The surface covered by this nanobody is a patch of short helices and connecting loops, where nonpolar side chains lie among charged and polar ones. It belongs to a SAM domain-containing protein from Strongyloididae.

Target sequence: MSRPYKINFHRPMCFWNANEVEAWLKIKKPKLALRYSGIFINNYVTGRVLVDLTEADLAEIGVNNHEERQELLVEIKKGRLTSDLDEMMKLKDI

Starting nanobody sequence: DVQLQESGGGLVQAGGSLRLSCAASGSDSFFFKMGWWRQAPGKEREFVARIIGGPNTSLADSVKGRFTISIDSAENTLALQMNRLKPEDTAVYYCFARDGVEYWGQGTQVTVSS

Folding the sequences together gives this model.
């Protein structure tokens, strides 16, 4: 059995495929991943989709608990900020 | 480059049906969020229907029970089936898609005569 995905934190979140999104969720919020990674996969939540998710979107695909939606949104925002900072640092080093 | 093209609009009598279609060029897949908005003369654009994540649909209250939104996988098109049309459904209907960037069609006229 292959090892879990290696997340490339130098690659912007918006370019992740659905498996990379799942791997990220399993690392950042393992309990939420147990509940919702199947929903994310079945609804084609790639990185491009992930960075633009709203609370309404999460409710519509089946994340029915308000606090869990907020928890996910916080993690998405943190991951997006990290990706943005990494890209800015790459441009500065060039 | 993604372009959306609506088709299926026209003139229909009240109580009739129309089926709108929206095709995306420049992409081989449908977007995470796709749907329909409409704009009647002198009014603001209003939400009609949306599909999100493939299977999840939402419709405006004014069209629930009469309109159905779906993806035609054989044609890779977004469809809006409109039944029991009323004169107040008269509007230009716009297809939209969103996947980080919003894309809008040019619109197709639907006119429902009494």
């Amino acid at each position: 059995m292959s090892r879990p995905y290696k997340i490339n934190f130098h690659r912007p979140m918006c370019f992740w495929n659905a498996n990379e999104v799942e791997a990220w969720l399993k690392i950042k919020k393992p309990k939420l991943a147990l509940r919702y990674s199947g929903i994310f996969i079945n609804n084609y939540v790639t990185g491009r989709v992930l960075v633009d998710l709203t609370e309404a979107d999460l409710a519509e695909i089946g994340v029915n608990n308000h606090e869990e939606r907020q928890e996910l949104l916080v993690e998405i925002k943190k991951g997006r900020l990290t990706s943005d900072l990494d890209e800015m640092m790459k441009l500065k080093d060039i | 480059d993604v372009q959306l093209q609506e088709s299926g609009g026209g003139l229909v009598q009240a109580g009739g049906s129309l089926r709108l279609s929206c095709a995306a060029s420049g992409s081989d897949s449908f977007f995470f969020k796709m749907g329909w908005w409409r704009q009647a003369p002198g009014k603001e654009r209003e939400f009609v229907a949306r599909i999100i994540g493939g299977p999840n649909t939402s419709l405006a209250d004014s069209v629930k029970g009469r309109f159905t939104i779906s993806i035609d996988s054989a044609e890779n098109t977004l469809a809006l089936q409109m039944n029991r049309l009323k004169p107040e459904d008269t509007a230009v209907y716009y297809c939209f898609a969103r996947d980080g960037v919003e894309y809008w069609g040019q619109g197709t006229q639907v006119t429902v005569s009494s």

All structures and outcomes here were computed, and none was confirmed by experiment. Each design carried one nanobody mutation and was compared with the reference, the best design up to that point. Residues are numbered sequentially along each chain, not by an antibody scheme.

## Design 1: F31W

Phe31 in CDR1 had no stable contact with the target. Enlarging it to tryptophan was predicted to be damaging. The variant could not be placed reliably on the target, which the old contacts did not explain, and the starting design remained the reference.

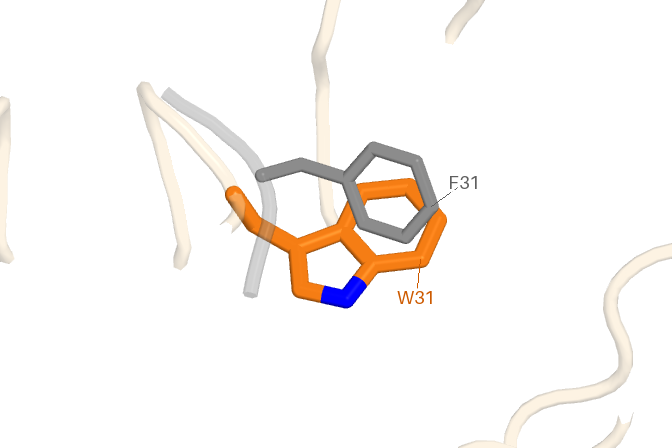
F31W, with no target residue close enough to draw; close-ups show the old side chain in gray, the new in orange and target residues in blue. The close-ups each come from a single predicted structure, whose polar contacts are dashed; the text goes by what most predictions agree on, which may be fewer bonds.

## Design 2: R98Y

Arg98 in CDR3 formed a salt bridge with the target's Asp52. With tyrosine there, predicted affinity rose, and this became the reference. Tyr98 only grazed Asp52, but the nanobody's Phe32 gained packing against target Val45, while its Ile52 lost packing against target Asp57. A small shift in seating may have outweighed the lost salt bridge.

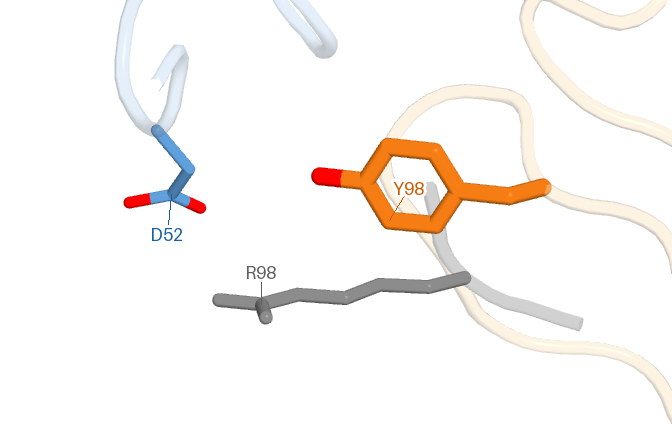
R98Y beside the target's Asp52.

## Design 3: F31W

In the new reference, Phe31 brushed the target's Tyr44. This time tryptophan was predicted to be tolerated, with no gain, and was not kept. It touched Tyr44 just as lightly, so the larger ring had helped in neither background.

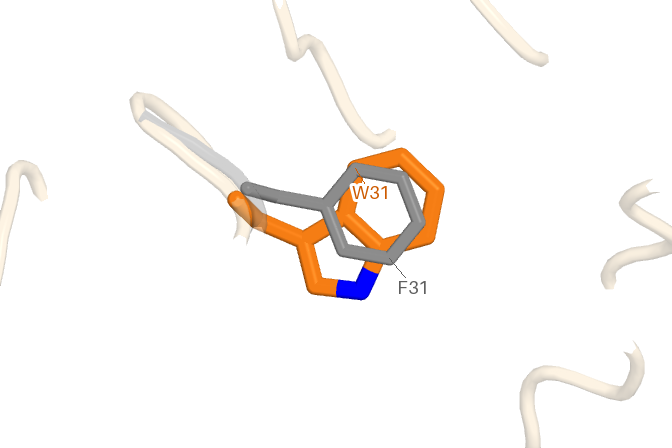
F31W, with no target residue near enough to show.

## Design 4: G53Y

Gly53 in CDR2, which lightly touched the target's Asn43 and Tyr44, became tyrosine. Predicted affinity fell, and glycine stayed. The new ring packed against Tyr44, but the nanobody's Ser58 lost a hydrogen bond to target Glu60. Fitting a bulky side chain here may have cost the loop more than the added contact returned.

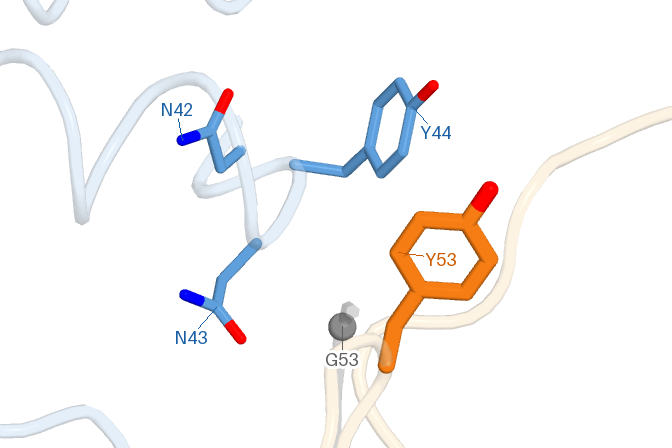
G53Y with target residues Asn42, Asn43 and Tyr44.

## Design 5: I52S

Ile52 in CDR2 rested against the target's Glu60 and Ile61. Serine was predicted to be severely damaging and was discarded. No dependable binding pose emerged, probably because a small polar side chain could not cover the nonpolar surface of Ile61 and the stem of Glu60.

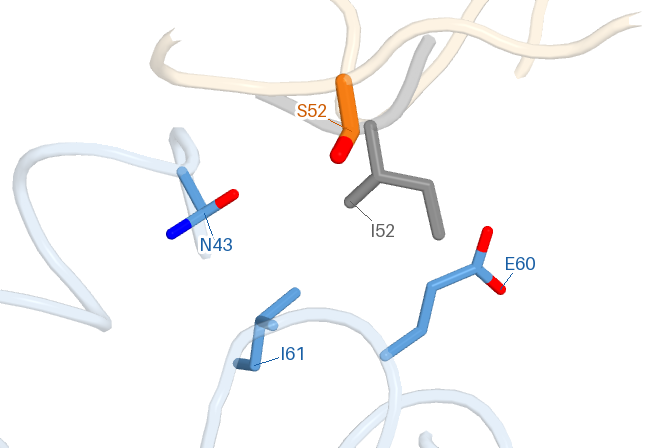
I52S overlaid on the reference pose, with target Asn43, Glu60 and Ile61.

## Design 6: F32M

Phe32 in CDR1 nestled among the target's Asn43, Val45, Val49, Leu53, Asp57 and Ile61. On its replacement by methionine, predicted affinity fell sharply, so phenylalanine stayed. The complex could no longer be modelled with confidence. Methionine is also hydrophobic, but its flexible chain likely filled this pocket less well than a broad, rigid ring.

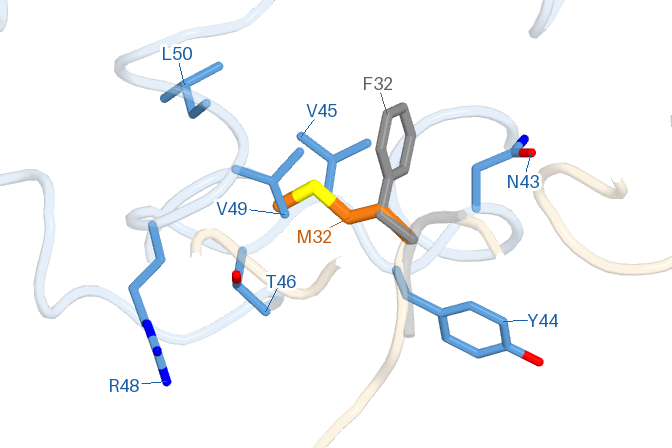
F32M overlaid on the reference pose, with target residues including Asn43, Val45 and Val49.

## Design 7: I52L

Ile52, still against the target's Glu60 and Ile61, was exchanged for its isomer leucine. The mutation was predicted to be advantageous and entered the reference. Leu52 kept both contacts, and the backbone of the nanobody's Gly54 gained a hydrogen bond to target Asn43. Moving the side-chain branch one carbon outward may have let the loop settle better while preserving its hydrophobic cover.

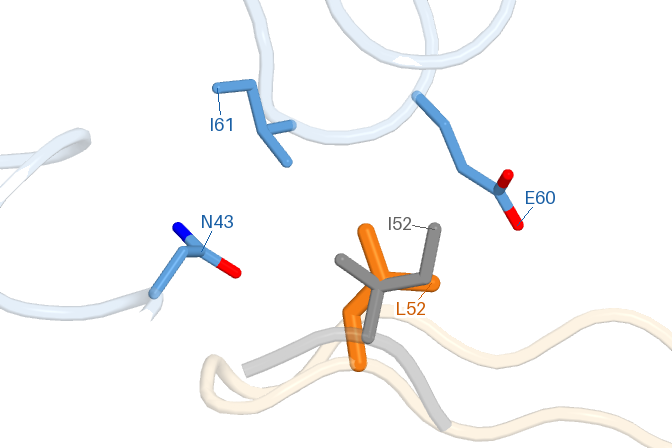
I52L with target residues Asn43, Glu60 and Ile61.

## Design 8: F30P

Phe30 in CDR1 lay against the target's Tyr44. Proline raised the predicted affinity and was carried forward. Pro30 also packed against Tyr44, so the contacts did not account for the gain. Proline restricts the backbone and may have steadied the loop that presents Phe32.

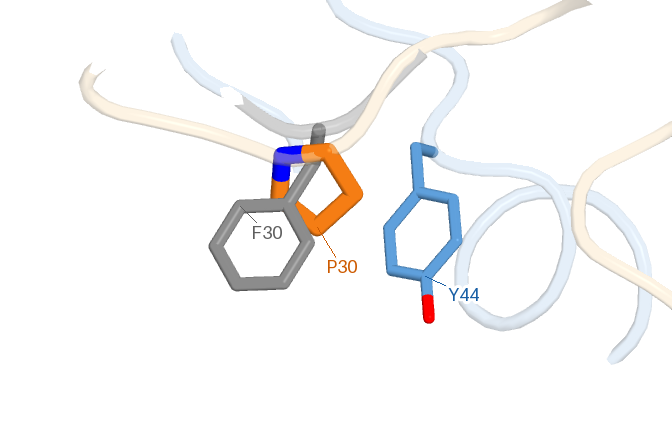
F30P next to the target's Tyr44.

## Design 9: D99I

Asp99 in CDR3 held the target's Arg48 through a salt bridge and a backbone hydrogen bond. Isoleucine was predicted to be highly damaging and was rejected. The variant's pose was uncertain, plausibly because Arg48 had lost a well-placed acidic partner.

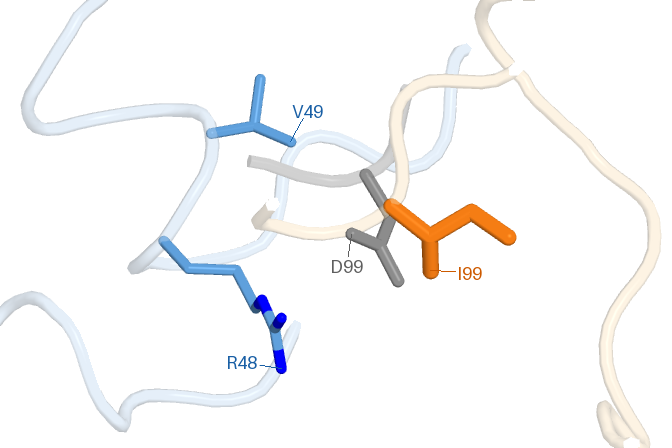
D99I overlaid on the reference pose, with target Arg48 and Val49.

## Design 10: Y98R

Tyr98, in marginal contact with the target's Asp52, was returned to arginine. Predicted affinity was essentially unchanged, and tyrosine stayed. Arg98 now formed a salt bridge with target Asp57. The nanobody's Lys33 gained one with target Glu60, while its Ser58 lost the hydrogen bond to that residue. Tyrosine's earlier advantage apparently depended on the surrounding sequence.

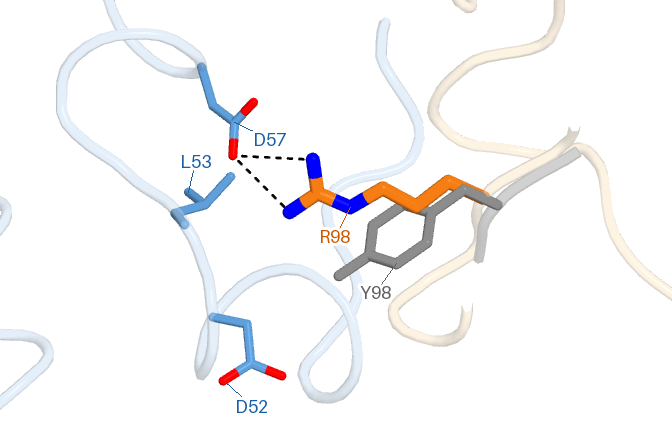
Y98R with target residues Asp52, Leu53 and Asp57.

## Design 11: V101T

Val101 in CDR3 just reached the target's Arg48. Threonine, similar in shape but bearing a hydroxyl, was predicted to be tolerated without benefit and was not adopted. It formed a hydrogen bond to Arg48, but such a bond may add little when water can serve both partners equally well.

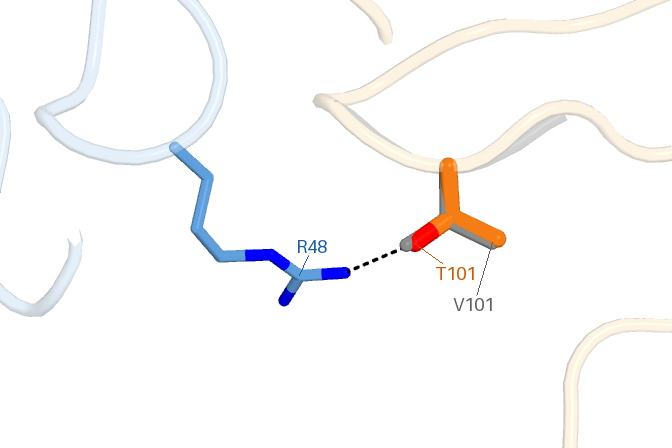
V101T beside the target's Arg48.

## Design 12: D99E

Asp99, with its salt bridge and backbone hydrogen bond to the target's Arg48, was lengthened to glutamate. Predicted affinity fell steeply, and aspartate was retained. Glu99 made only glancing contact with target Thr46, Arg48 and Val49. Charge alone was evidently insufficient, as one extra methylene seemed to spoil the geometry of both bonds.

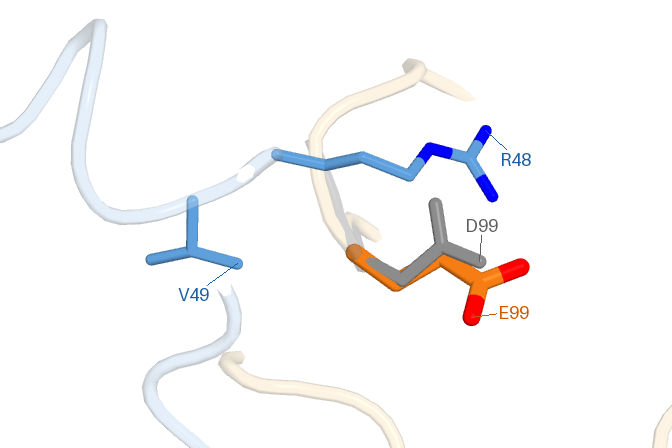
D99E with target residues Arg48 and Val49.

## Design 13: D99L

Leucine was next placed at Asp99, the acidic partner of the target's Arg48. It was predicted to be very damaging and was dropped. No reliable pose was found. Together, the three substitutions suggested that this position needed both the charge and the short reach of aspartate.

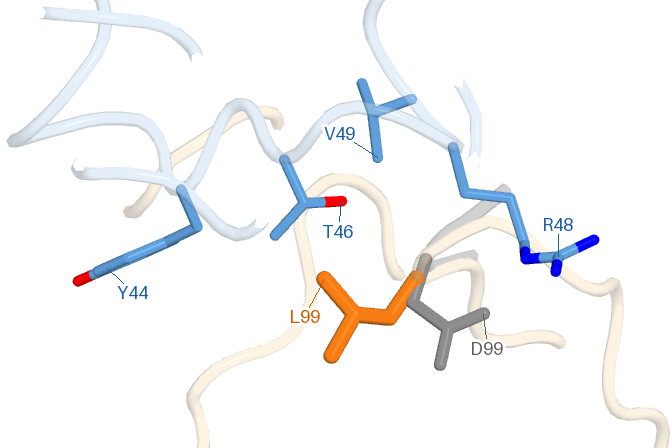
D99L with target residues Tyr44, Thr46, Arg48 and Val49.

## Design 14: S58K

Ser58 in CDR2, hydrogen-bonded to the target's Glu60, became lysine. The mutation was predicted to be neutral, so the reference stood. Despite its complementary charge, Lys58 found no lasting target contact. The backbone of the nanobody's Gly53 gained a hydrogen bond to target Asn43, perhaps offsetting the one lost.

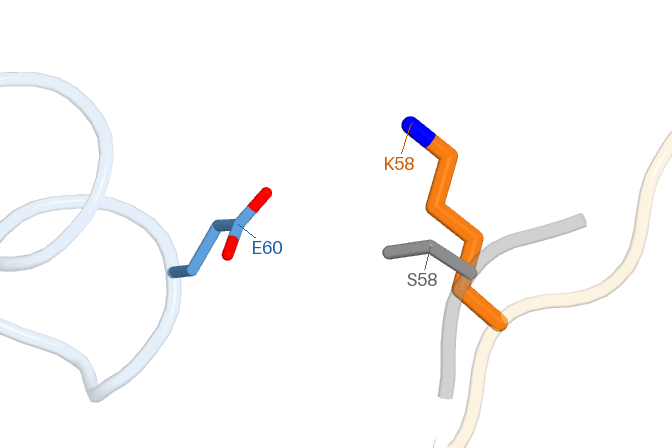
S58K near the target's Glu60.

## Design 15: P55G

Pro55 in CDR2 made no consistent contact with the target. With glycine in its place, predicted affinity rose, giving a new reference. Gly55 made no steady contact either, but neighboring Gly54 gained a backbone-to-backbone hydrogen bond with target Asn42. The nanobody's Asn56 and Ser58 lost hydrogen bonds to target Glu60, the former to its backbone. Added flexibility probably let the loop adopt a shape that proline had prevented.

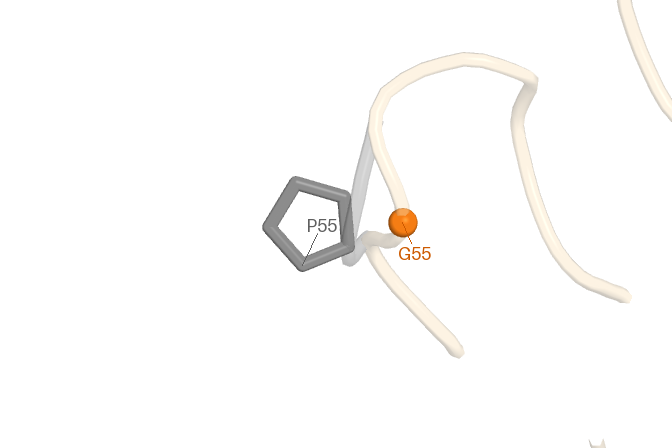
P55G, with no target residue close enough to draw.

## Design 16: L52I

Leu52, packed against the target's Glu60 and Ile61, was reverted to isoleucine. This was predicted to be damaging, and leucine stayed. Ile52 kept both contacts and the nanobody's Ser58 regained its bond to Glu60, but Gly54 lost its backbone bond to target Asn42. In both backgrounds, leucine seemed to help by positioning the neighboring backbone.

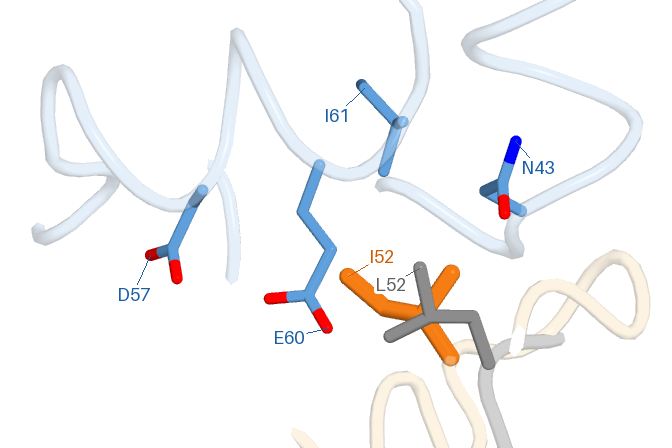
L52I with target residues Asn43, Asp57, Glu60 and Ile61.

## Design 17: G100F

Gly100 in CDR3 skimmed the target's Arg48 and Val49. Phenylalanine caused a large fall in predicted affinity and was not kept. The variant had no well-defined pose. The ring may have lacked room, or the loop may have needed glycine's flexibility to aim the adjacent Asp99.

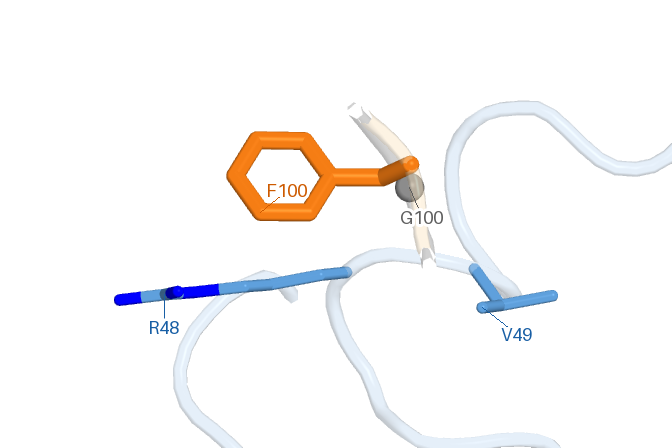
G100F overlooking target residues Arg48 and Val49.

## Design 18: Y98R

Tyr98, still at the fringe of the target's Asp52, was again changed to arginine. The mutation was predicted to be tolerated but no better, leaving the reference unchanged. Arg98 paired with target Asp57, and the nanobody's Lys33 with target Glu60. As before, extra salt bridges brought no net gain, possibly because removing water from the charges cancelled their benefit.

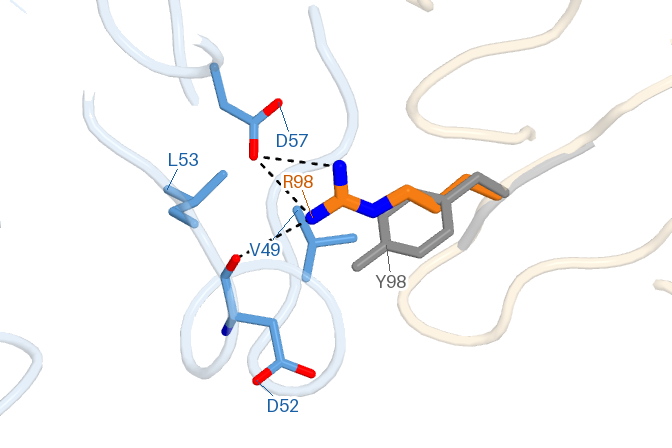
Y98R with target residues Val49, Asp52, Leu53 and Asp57.

## What the predictions favor

The best design carried F30P, I52L, P55G and R98Y. Its predicted affinity was far above that of the start, and its interface was modelled with confidence.

Final nanobody sequence: DVQLQESGGGLVQAGGSLRLSCAASGSDSPFFKMGWWRQAPGKEREFVARILGGGNTSLADSVKGRFTISIDSAENTLALQMNRLKPEDTAVYYCFAYDGVEYWGQGTQVTVSS

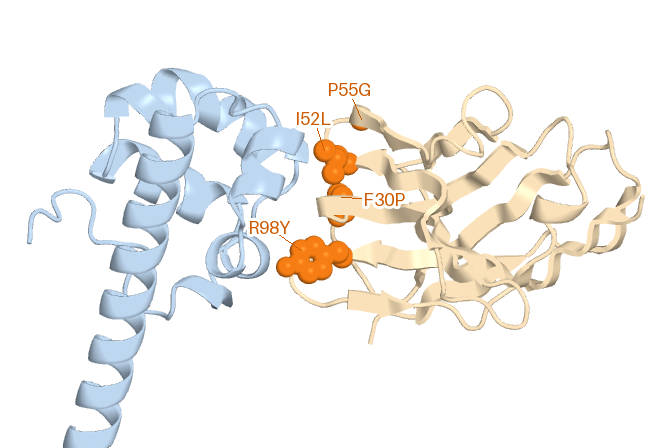
The final complex, with the target in pale blue, the nanobody in pale orange and side chains that differ from the start as orange spheres.

The predictions favor an aromatic ring at nanobody position 32, in the pocket lined by the target's Val45, Val49, Leu53 and Ile61. They also favor aspartate at position 99, paired with target Arg48, and a hydrophobic residue at position 52, preferably leucine, against target Glu60 and Ile61. Around this core, the nanobody's Lys33 and Arg50 formed salt bridges with target Asp57 and Glu60, respectively, and its Tyr103 hydrogen-bonded to target Arg48, although none of the three was mutated.

Loop shape appears to matter too. The predictions prefer proline at nanobody position 30, against target Tyr44, and glycine at 55, with the Gly54 backbone bonded to target Asn42 and Asn43. Position 98 accepts tyrosine or arginine in the improved background. The changes to avoid are bulky rings in place of the nanobody's Gly53 or Gly100, a small polar residue at 52, and even conservative-looking replacements of Phe32 or Asp99.